# Side chain by side chain: a minibinder against a Bosea YqeY-like protein

The starting design is a 67-residue minibinder with three helices, the second lying across a helical face of its target, a YqeY-like protein (possibly one domain of it) from an unclassified Bosea.

Target: MDTDPASTLQLRLRADLKVAMRERRAGEISCLRSLIAAIDNAQAVPLGELHQAYVVRQFGDDAVEVPRKALSDAELTGLIDREISDRTAAARELRELGQAERAARLTEEVAVIDRYVSARR

Starting binder: MMTKEELKKEFIEEMKEANELFKKYGKKSALARFLYNRAYYLMINSGFSLEDVKEVVERAEKVLAAQ

Folding the sequences together gives this model.
């Protein structure tokens, strides 16, 4: 009966992705696909041990079935904030390594993602 | 339009870069963690089976074992 807020956002994200692909906006395409994937993964896998850490390799030791879960508004907001925070930290490291162009592209991705933070209100 | 094989190649390359950064700068590298995790979640979203994901991860790790 209830409309799933993550499903609503994903419909918008997928529509925007189609537009970005038609207009060949490569940076936006990459960003939108990554954001869609993060949401899909959060719905298919608990946010606990598998999603929290990079050391998720070999995660399927006893995972017979991946639980599916509707995301609350708070969980979705936290996921989006994490996507922004991760990119911001990576861009800072890229600048420290002298890779300013790559850092600028991640900063642009943050701006793309930020559009969807406001739209959920 | 990218094929699954072309996507697999790109994911292997990105995970190789992340693994090299881990080797150079340790697990604190935010860049390495970002690249690795993004590639991983994109594979799942692109219709890769768990076996495909394991293959990409293993191939990306072979570079570390070689040197």
């Amino acid at each position: 009966m209830d409309t799933d807020p993550a499903s609503t956002l994903q419909l918008r994200l997928r529509a925007d992705l189609k537009v970005a692909m038609r207009e060949r906006r490569a940076g936006e395409i990459s960003c939108l696909r990554s954001l869609i994937a993060a949401i899909d993964n959060a719905q298919a896998v608990p946010l606990g041990e598998l999603h929290q850490a990079y050391v998720v390799r070999q995660f399927g030791d006893d995972a017979v079935e991946v639980p599916r879960k509707a995301l609350s508004d708070a969980e979705l907001t936290g996921l989006i904030d994490r996507e922004i925070s991760d990119r911001t930290a990576a861009a800072r490291e890229l600048r420290e390594l002298g890779q300013a162009e790559r850092a600028a592209r991640l900063t642009e991705e943050v701006a793309v993602i930020d559009r969807y933070v406001s739209a959920r209100r | 339009m990218m094929t699954k094989e072309e996507l697999k190649k790109e994911f292997i390359e990105e995970m190789k870069e992340a693994n090299e950064l881990f080797k150079k700068y340790g697990k604190k590298s935010a860049l390495a963690r970002f690249l690795y995790n993004r590639a991983y979640y994109l594979m799942i979203n692109s219709g890769f089976s768990l076996e495909d994901v394991k293959e990409v991860v293993e191939r990306a790790e072979k570079v570390l074992a070689a040197q």

Binder Ala30, Leu31 and Phe34 rest on a target patch comprising Arg87, Ala89, Ala90, Glu93, Leu94 and Leu106. Further along, binder Tyr41, Leu42 and Asn45 meet target Arg33, Ser34, Ala37, Asn41 and His51. Binder Glu17 and Arg38 form salt bridges with target Arg102 and Glu109, respectively.

All structures and binding outcomes here are computer predictions, not measurements. Each variant changes the binder and is compared with the baseline, the best design up to that point.

## 1. Tyr25Val, Leu42Asp, Asn45Asp

Tyr25 grazes target Leu97, Leu42 rests on target Arg33 and Ser34, and Asn45 on target Ala37. The predicted effect is negative. In a shifted pose, Asp45 pairs with target Arg33, but Val25 and Asp42 only skim the surface. The new salt bridge may not repay the lost packing.

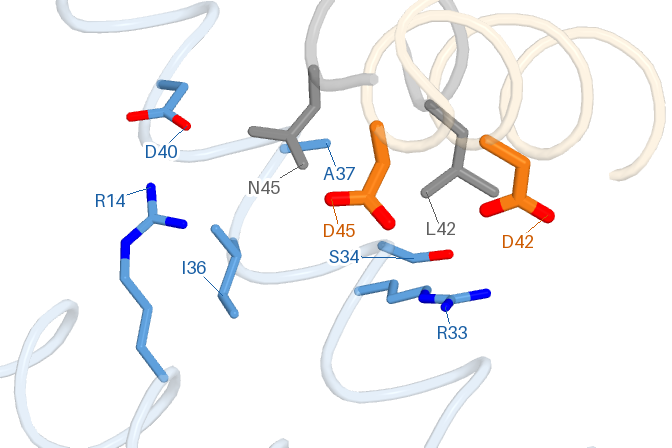
Asn45Asp and Leu42Asp near target Arg33, Ser34 and Ala37, with old side chains gray, new ones orange and target residues blue. Only one of the repeated predictions is pictured each time, with dashes for its possible hydrogen bonds; the text goes by what most predictions agree on, which may be fewer bonds.

## 2. Phe22Met, Arg38Tyr, Tyr40Arg

Of these, only Arg38 has a steady contact, its salt bridge to target Glu109. The set is predicted to be severely damaging. The model cannot place this binder with confidence, so there are no contacts to explain why.

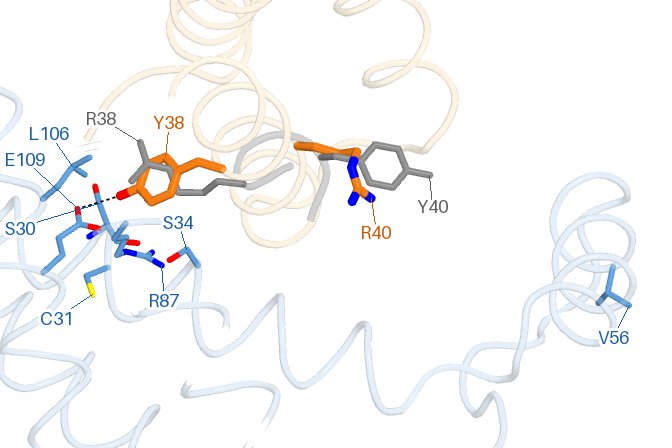
Arg38Tyr and Tyr40Arg with target Ser34, Arg87 and Glu109.

## 3. Ile44Asn

Ile44 lightly brushes target Asn41. This change is computed to be favorable and enters the baseline. Asn44 makes equally light contact, but the binder shifts: its Tyr41 gains target Ala37, while Arg38 loses target Glu109 and Leu42 loses target Ser34. An amide may suit this polar edge better than a hydrocarbon, though the contacts do not settle it.

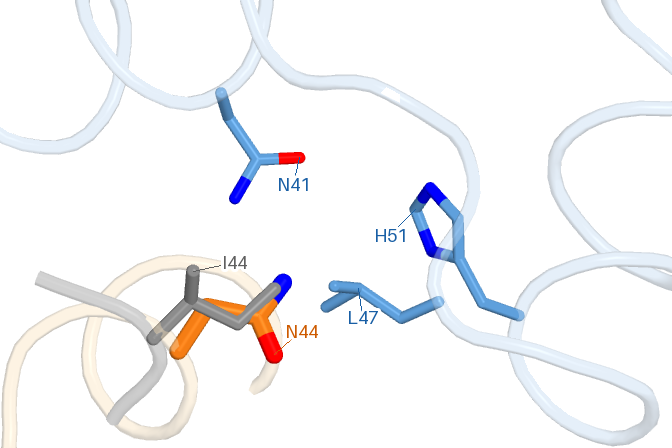
Ile44Asn with target Asn41, Leu47 and His51.

## 4. Tyr25Arg, Ala32Gly, Leu50Lys

Tyr25 has only marginal contact with target Leu97, and the other two have nothing steady. The variant comes out ahead in the prediction, and all three changes are kept. As the pose adjusts, Arg25 lies against target Glu93 and forms salt bridges with it and Glu96. Gly32 and Lys50 stay off the interface, so charge pairing is the likeliest reason, although it is not tested alone here.

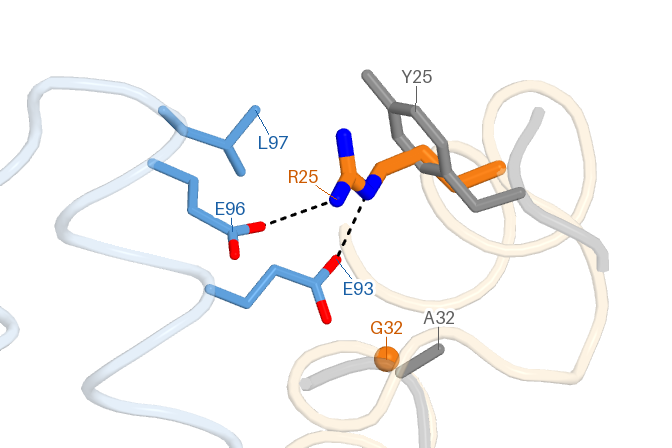
Tyr25Arg and Ala32Gly with target Glu93, Glu96 and Leu97.

## 5. Glu14Asp, Leu42Phe, Asn45Gly

Glu14 has no steady partner, Leu42 leans on target Arg33, and Asn45 sits against target Ala37 and hydrogen-bonds to target Asp40. By the model, this variant is less likely to bind. Phe42 reaches target Arg33 and Ala37, but Gly45 hardly touches anything, and binder Tyr41 and Asn44 lose contacts. The larger ring may displace the helix, or glycine may loosen it.

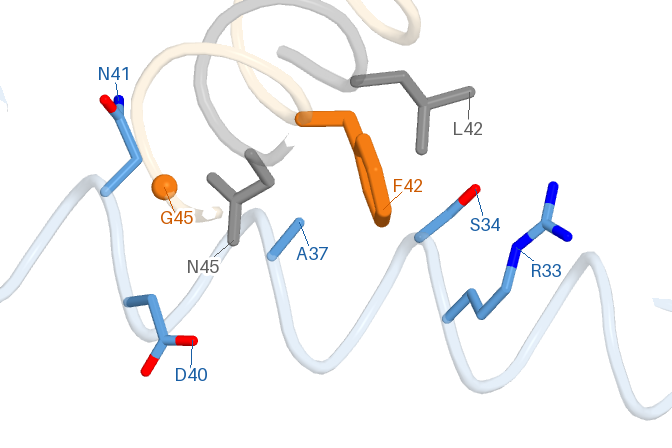
Asn45Gly and Leu42Phe with target Arg33, Ala37 and Asp40.

## 6. Ala18Val, Tyr41Ala, Leu64Val

Ala18 and Leu64 are off the interface, while Tyr41 covers target Ala37, Ala38 and Asn41. The changes are predicted to be tolerated, with no clear gain, so the baseline stands. Ala41 retains only target Ala37, suggesting that the ring matters less than its footprint implies.

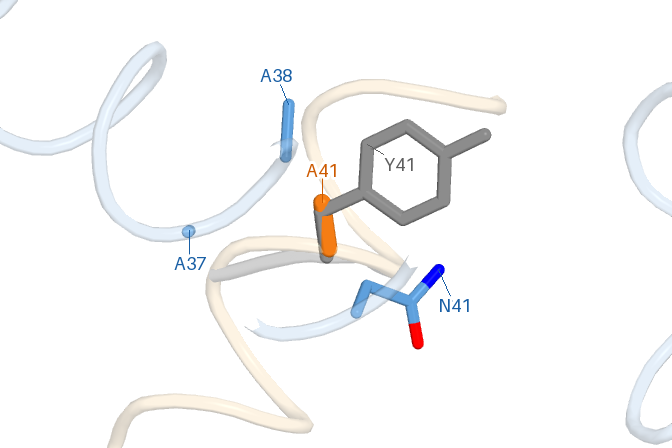
Tyr41Ala with target Ala37, Ala38 and Asn41.

## 7. Glu14Asp, Met43Leu, Asn45Ala

Only Asn45 steadily engages the target, at Ala37 and Asp40. The combination is predicted to be advantageous and becomes the baseline. In the adjusted pose, Ala45 keeps target Ala37 and gives up the hydrogen bond, while Asp14 and Leu43 have no steady partners. A methyl group plausibly fits against target Ala37 while stabilizing the helix, but the credit cannot be divided.

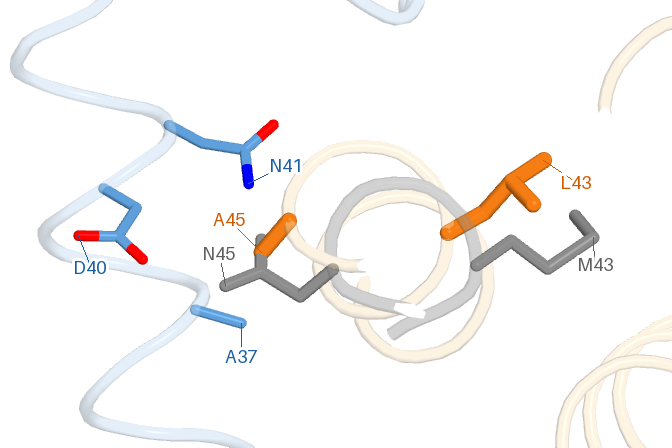
Asn45Ala and Met43Leu with target Ala37, Asp40 and Asn41.

## 8. Met2Leu, Glu17Tyr, Asn44Glu

Met2 grazes target Arg33, Glu17 pairs with target Arg102, and Asn44 by now hydrogen-bonds to target Asn41. The predicted effect is strongly negative. Tyr17 settles against target Leu94, Gln99 and Arg102, and the binder moves, losing the Arg25 salt bridge to target Glu96 and the Ser29 bond to target Glu93. The new packing seems a poor trade for those polar links.

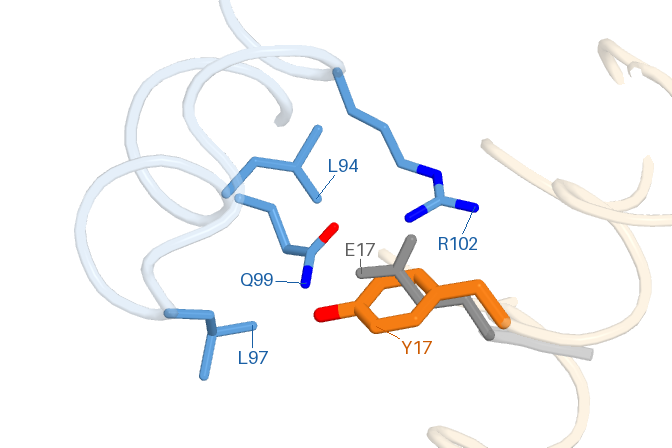
Glu17Tyr with target Leu94, Gln99 and Arg102, the old binder overlaid on the new pose.

## 9. Leu42Thr

Leu42 lies against target Arg33. This single change is computed to be highly unfavorable. Thr42 holds no steady contact, and binder Leu31, Arg38 and Tyr41 each lose an interaction as the pose moves. Threonine is shorter and less suited to helices, so it probably cannot replace leucine's support against the arginine.

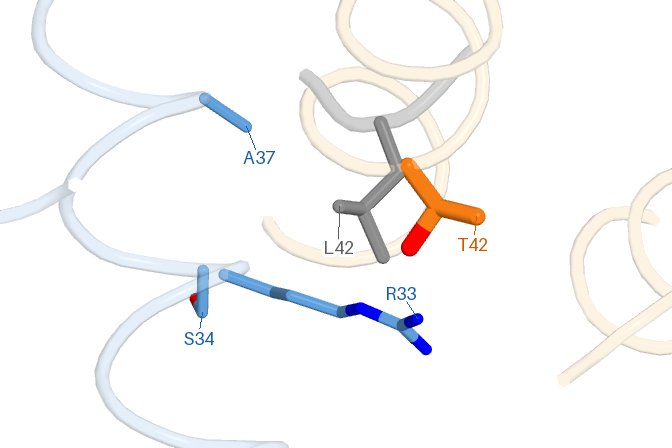
Leu42Thr with target Arg33, Ser34 and Ala37.

## 10. Glu10Gln, Phe34Met, Tyr36Glu

In this baseline Glu10 forms a salt bridge with target Arg33. Phe34 sits on target Arg87, Ala90 and Leu106, and Tyr36 has no steady partner. The variant falls behind in the prediction. Met34 keeps the same neighbors, but neutral Gln10 lets go. Either the missing charge or a looser fit from methionine could be responsible.

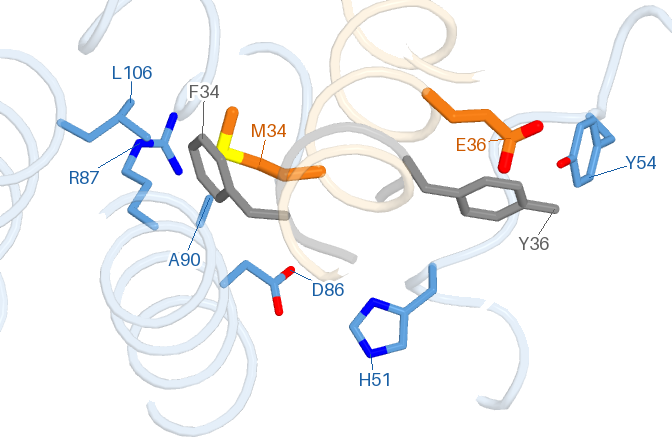
Phe34Met and Tyr36Glu with target Arg87, Ala90 and Leu106.

## 11. Glu17Ile, Tyr40Asp, Tyr41Met

Glu17 pairs with target Arg102, Tyr40 skims target Asn41, and Tyr41 spans target Ala37, Ala38 and Asn41. The model finds this variant much less likely to bind. Ile17 meets target Gln99, Met41 moves to target Arg33, and binder Arg25 loses contacts with target Glu93, Glu96 and Leu97. New salt bridges from binder Glu10 and Asp14 apparently cannot compensate, and binder Arg38 ends up near the like-charged target Arg102.

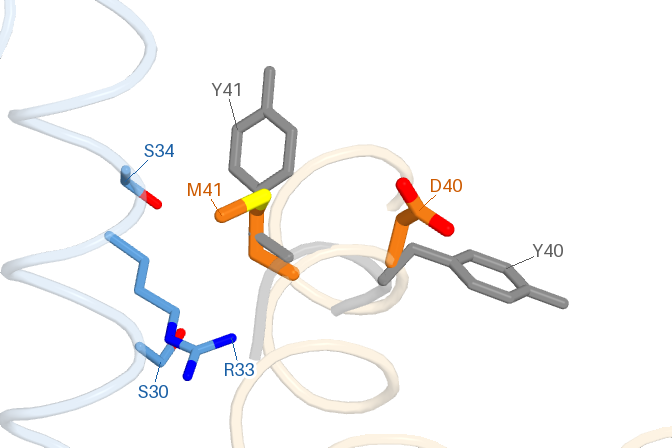
Tyr41Met and Tyr40Asp with target Ser30, Arg33 and Ser34, the old binder overlaid on the new pose.

## 12. Glu17Lys, Ala30Tyr, Leu31Phe

Glu17 pairs with target Arg102. Ala30 rests on target Ala89 and Leu31 on target Ala90, Glu93 and Leu94, and both backbones bond to that glutamate. These changes are computed to be unfavorable. Tyr30 keeps its contacts, but Phe31 extends toward target Arg102 and Leu106 and loses the backbone bond. Lys17 finds no partner, as expected of a positive charge facing arginine, and either loss could contribute.

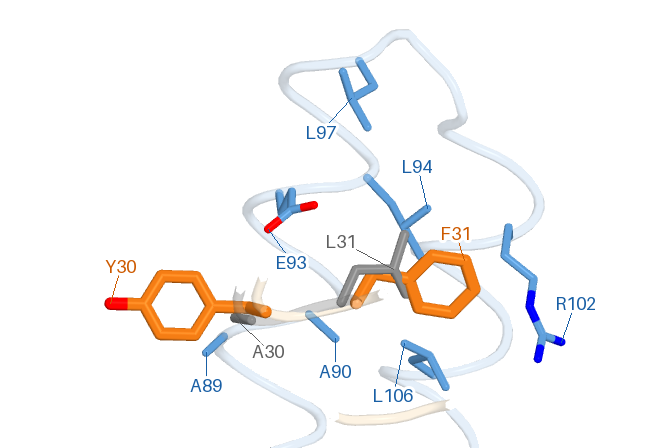
Leu31Phe and Ala30Tyr with target Ala89, Glu93 and Leu94.

## 13. Leu21Met, Leu42Trp, Glu51Phe

Leu21 brushes target Glu93 and Leu97, Leu42 rests on target Arg33, and Glu51 is off the interface. In the prediction this variant trails far behind. Met21 behaves like leucine, but Trp42 only grazes target Ser30, and the neighboring losses match those with Thr42. Extra bulk appears no substitute for leucine's fit.

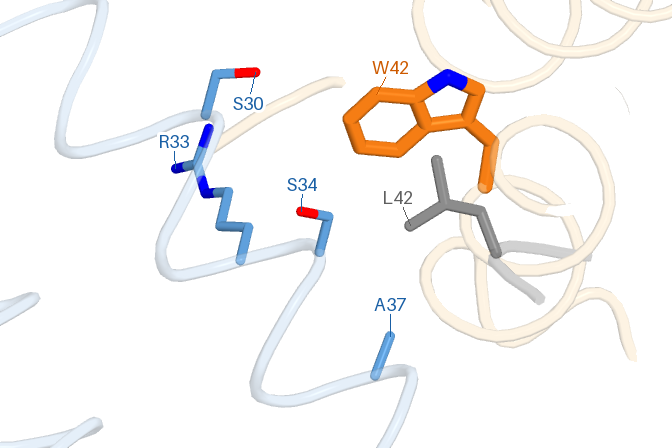
Leu42Trp with target Ser30, Arg33 and Ser34.

## 14. Glu10Ile, Ala45Ser, Gly47Ser

Glu10 pairs with target Arg33, Ala45 touches target Ala37, and Gly47 lies in a loop without steady contact. A large negative effect is predicted. Ile10 drops the salt bridge, Ser45 scarcely reaches its partner, and binder Leu31, Arg38 and Tyr41 again lose contacts. Weaker attachment around target Arg33 and Ala37 is a plausible cause, as is losing the loop's flexible glycine.

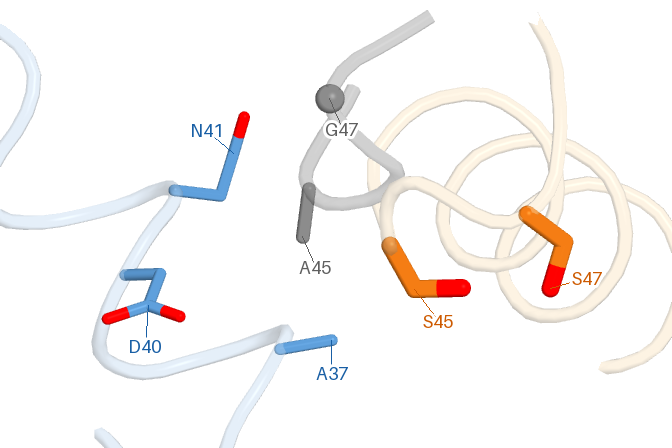
Ala45Ser and Gly47Ser with target Ala37, Asp40 and Asn41.

## 15. Glu17Phe, Leu31Met, Leu42Glu

Glu17 pairs with target Arg102, Leu31 sits on target Ala90, Glu93 and Leu94, and Leu42 on target Arg33. The model predicts this set to be very damaging. Phe17 packs without a salt bridge, Met31 adds target Leu106, and Glu42 bonds to target Ser34 instead of pairing with the arginine. Binder Arg38 regains target Glu109, but Tyr41 loses contacts. The gains probably cannot offset what Glu17 and Leu42 supplied.

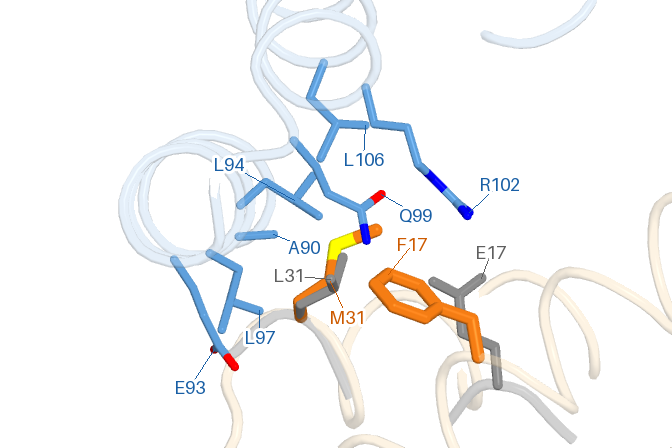
Leu31Met and Glu17Phe with target Leu94, Arg102 and Leu106.

## 16. Ala30Pro, Tyr40Trp, Tyr41Ala

Ala30 contacts target Ala89 and Glu93, Tyr40 grazes target Asn41, and Tyr41 covers target Ala37, Ala38 and Asn41. The predicted effect is neutral, and the baseline is retained. Pro30, lacking a backbone NH, loses the bond to target Glu93 but keeps Ala89. Trp40 skims target Glu49, and Ala41 keeps just a backbone bond to target Asn41. Once more, the ring at 41 looks dispensable.

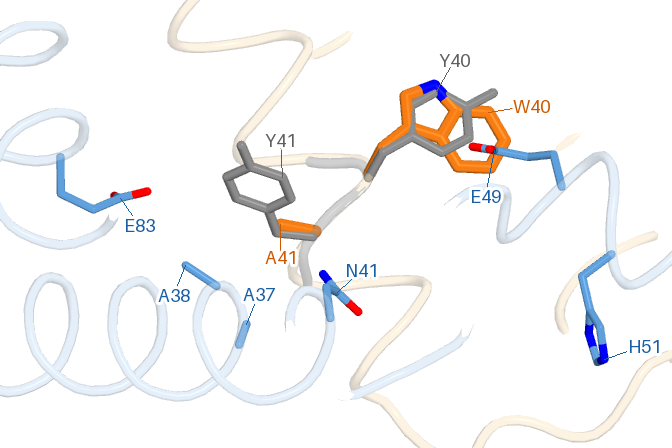
Tyr41Ala and Tyr40Trp with target Ala37, Asn41 and Glu49.

## 17. Arg25Ala

Arg25 lies across target Glu93 and Leu97, with salt bridges to target Glu93 and Glu96. Shortening it leaves the binder far less likely to bind, by the model. Ala25 has no steady contact, and the pose shifts. Because this change comes alone, it supports the idea that arginine's reach and charge anchor this end.

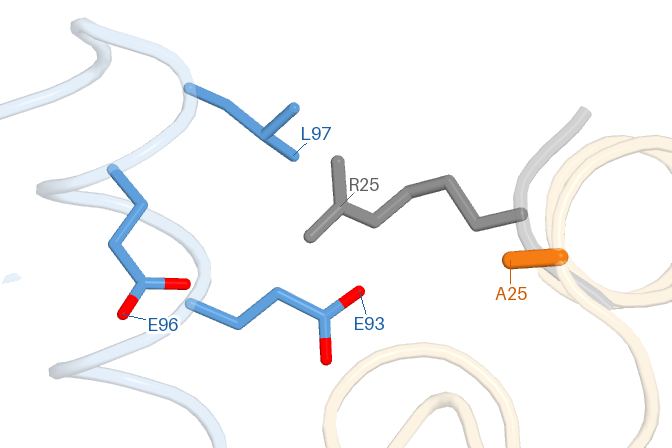
Arg25Ala with target Glu93, Glu96 and Leu97.

## 18. Leu35Tyr, Ser49Thr, Glu51Gln

Leu35 just reaches target Arg102, while Ser49 and Glu51 have no steady partners. The result is computed to be strongly unfavorable. Tyr35 hydrogen-bonds to target Arg102, and in the shifted pose binder Lys50 meets target Asp61. These added contacts do not explain the decline.

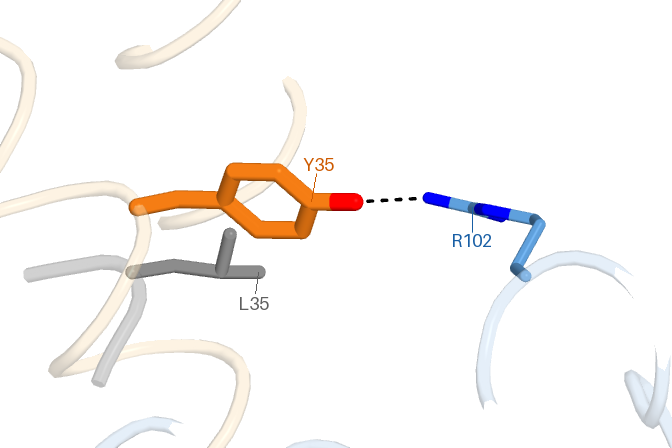
Leu35Tyr with target Arg102.

## What this target wants from a binder

The best design comes from variant 7 and carries Glu14Asp, Tyr25Arg, Ala32Gly, Met43Leu, Ile44Asn, Asn45Ala and Leu50Lys. It is predicted to be far more likely to bind than the start, with a confidently modelled interface.

Final binder: MMTKEELKKEFIEDMKEANELFKKRGKKSALGRFLYNRAYYLLNASGFSKEDVKEVVERAEKVLAAQ

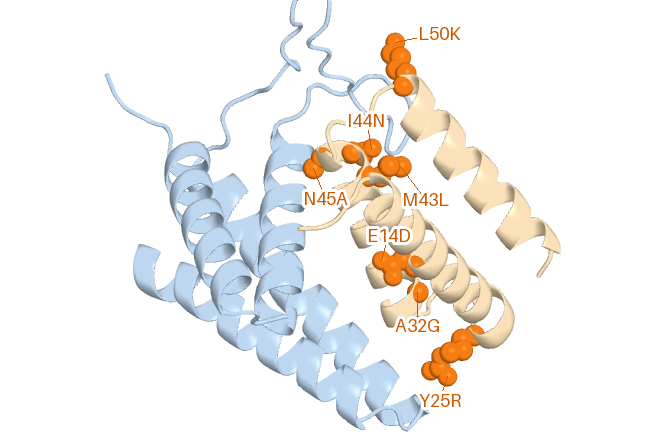
The whole final complex, target pale blue and binder pale orange, with side chains that differ from the start as orange spheres.

The predictions most clearly favor a long, positive side chain at binder position 25, facing target Glu93 and Glu96, and leucine at 42, against target Arg33. Single changes support both, and also favor asparagine over isoleucine at 44, beside target Asn41.

With less certainty, since the changes came in groups, they favor glutamates at binder positions 10 and 17 for target Arg33 and Arg102, nonpolar Leu31 and Phe34 on the patch around target Ala90, and a small alanine at 45 against target Ala37. Position 41 tolerates alanine, and position 30 proline.

The predictions argue against shortening Arg25, removing either acidic partner of the target's arginines, or putting polar or aromatic side chains at 42. Added contacts alone are a poor guide, since they often arrive with a shifted pose that gives up existing ones.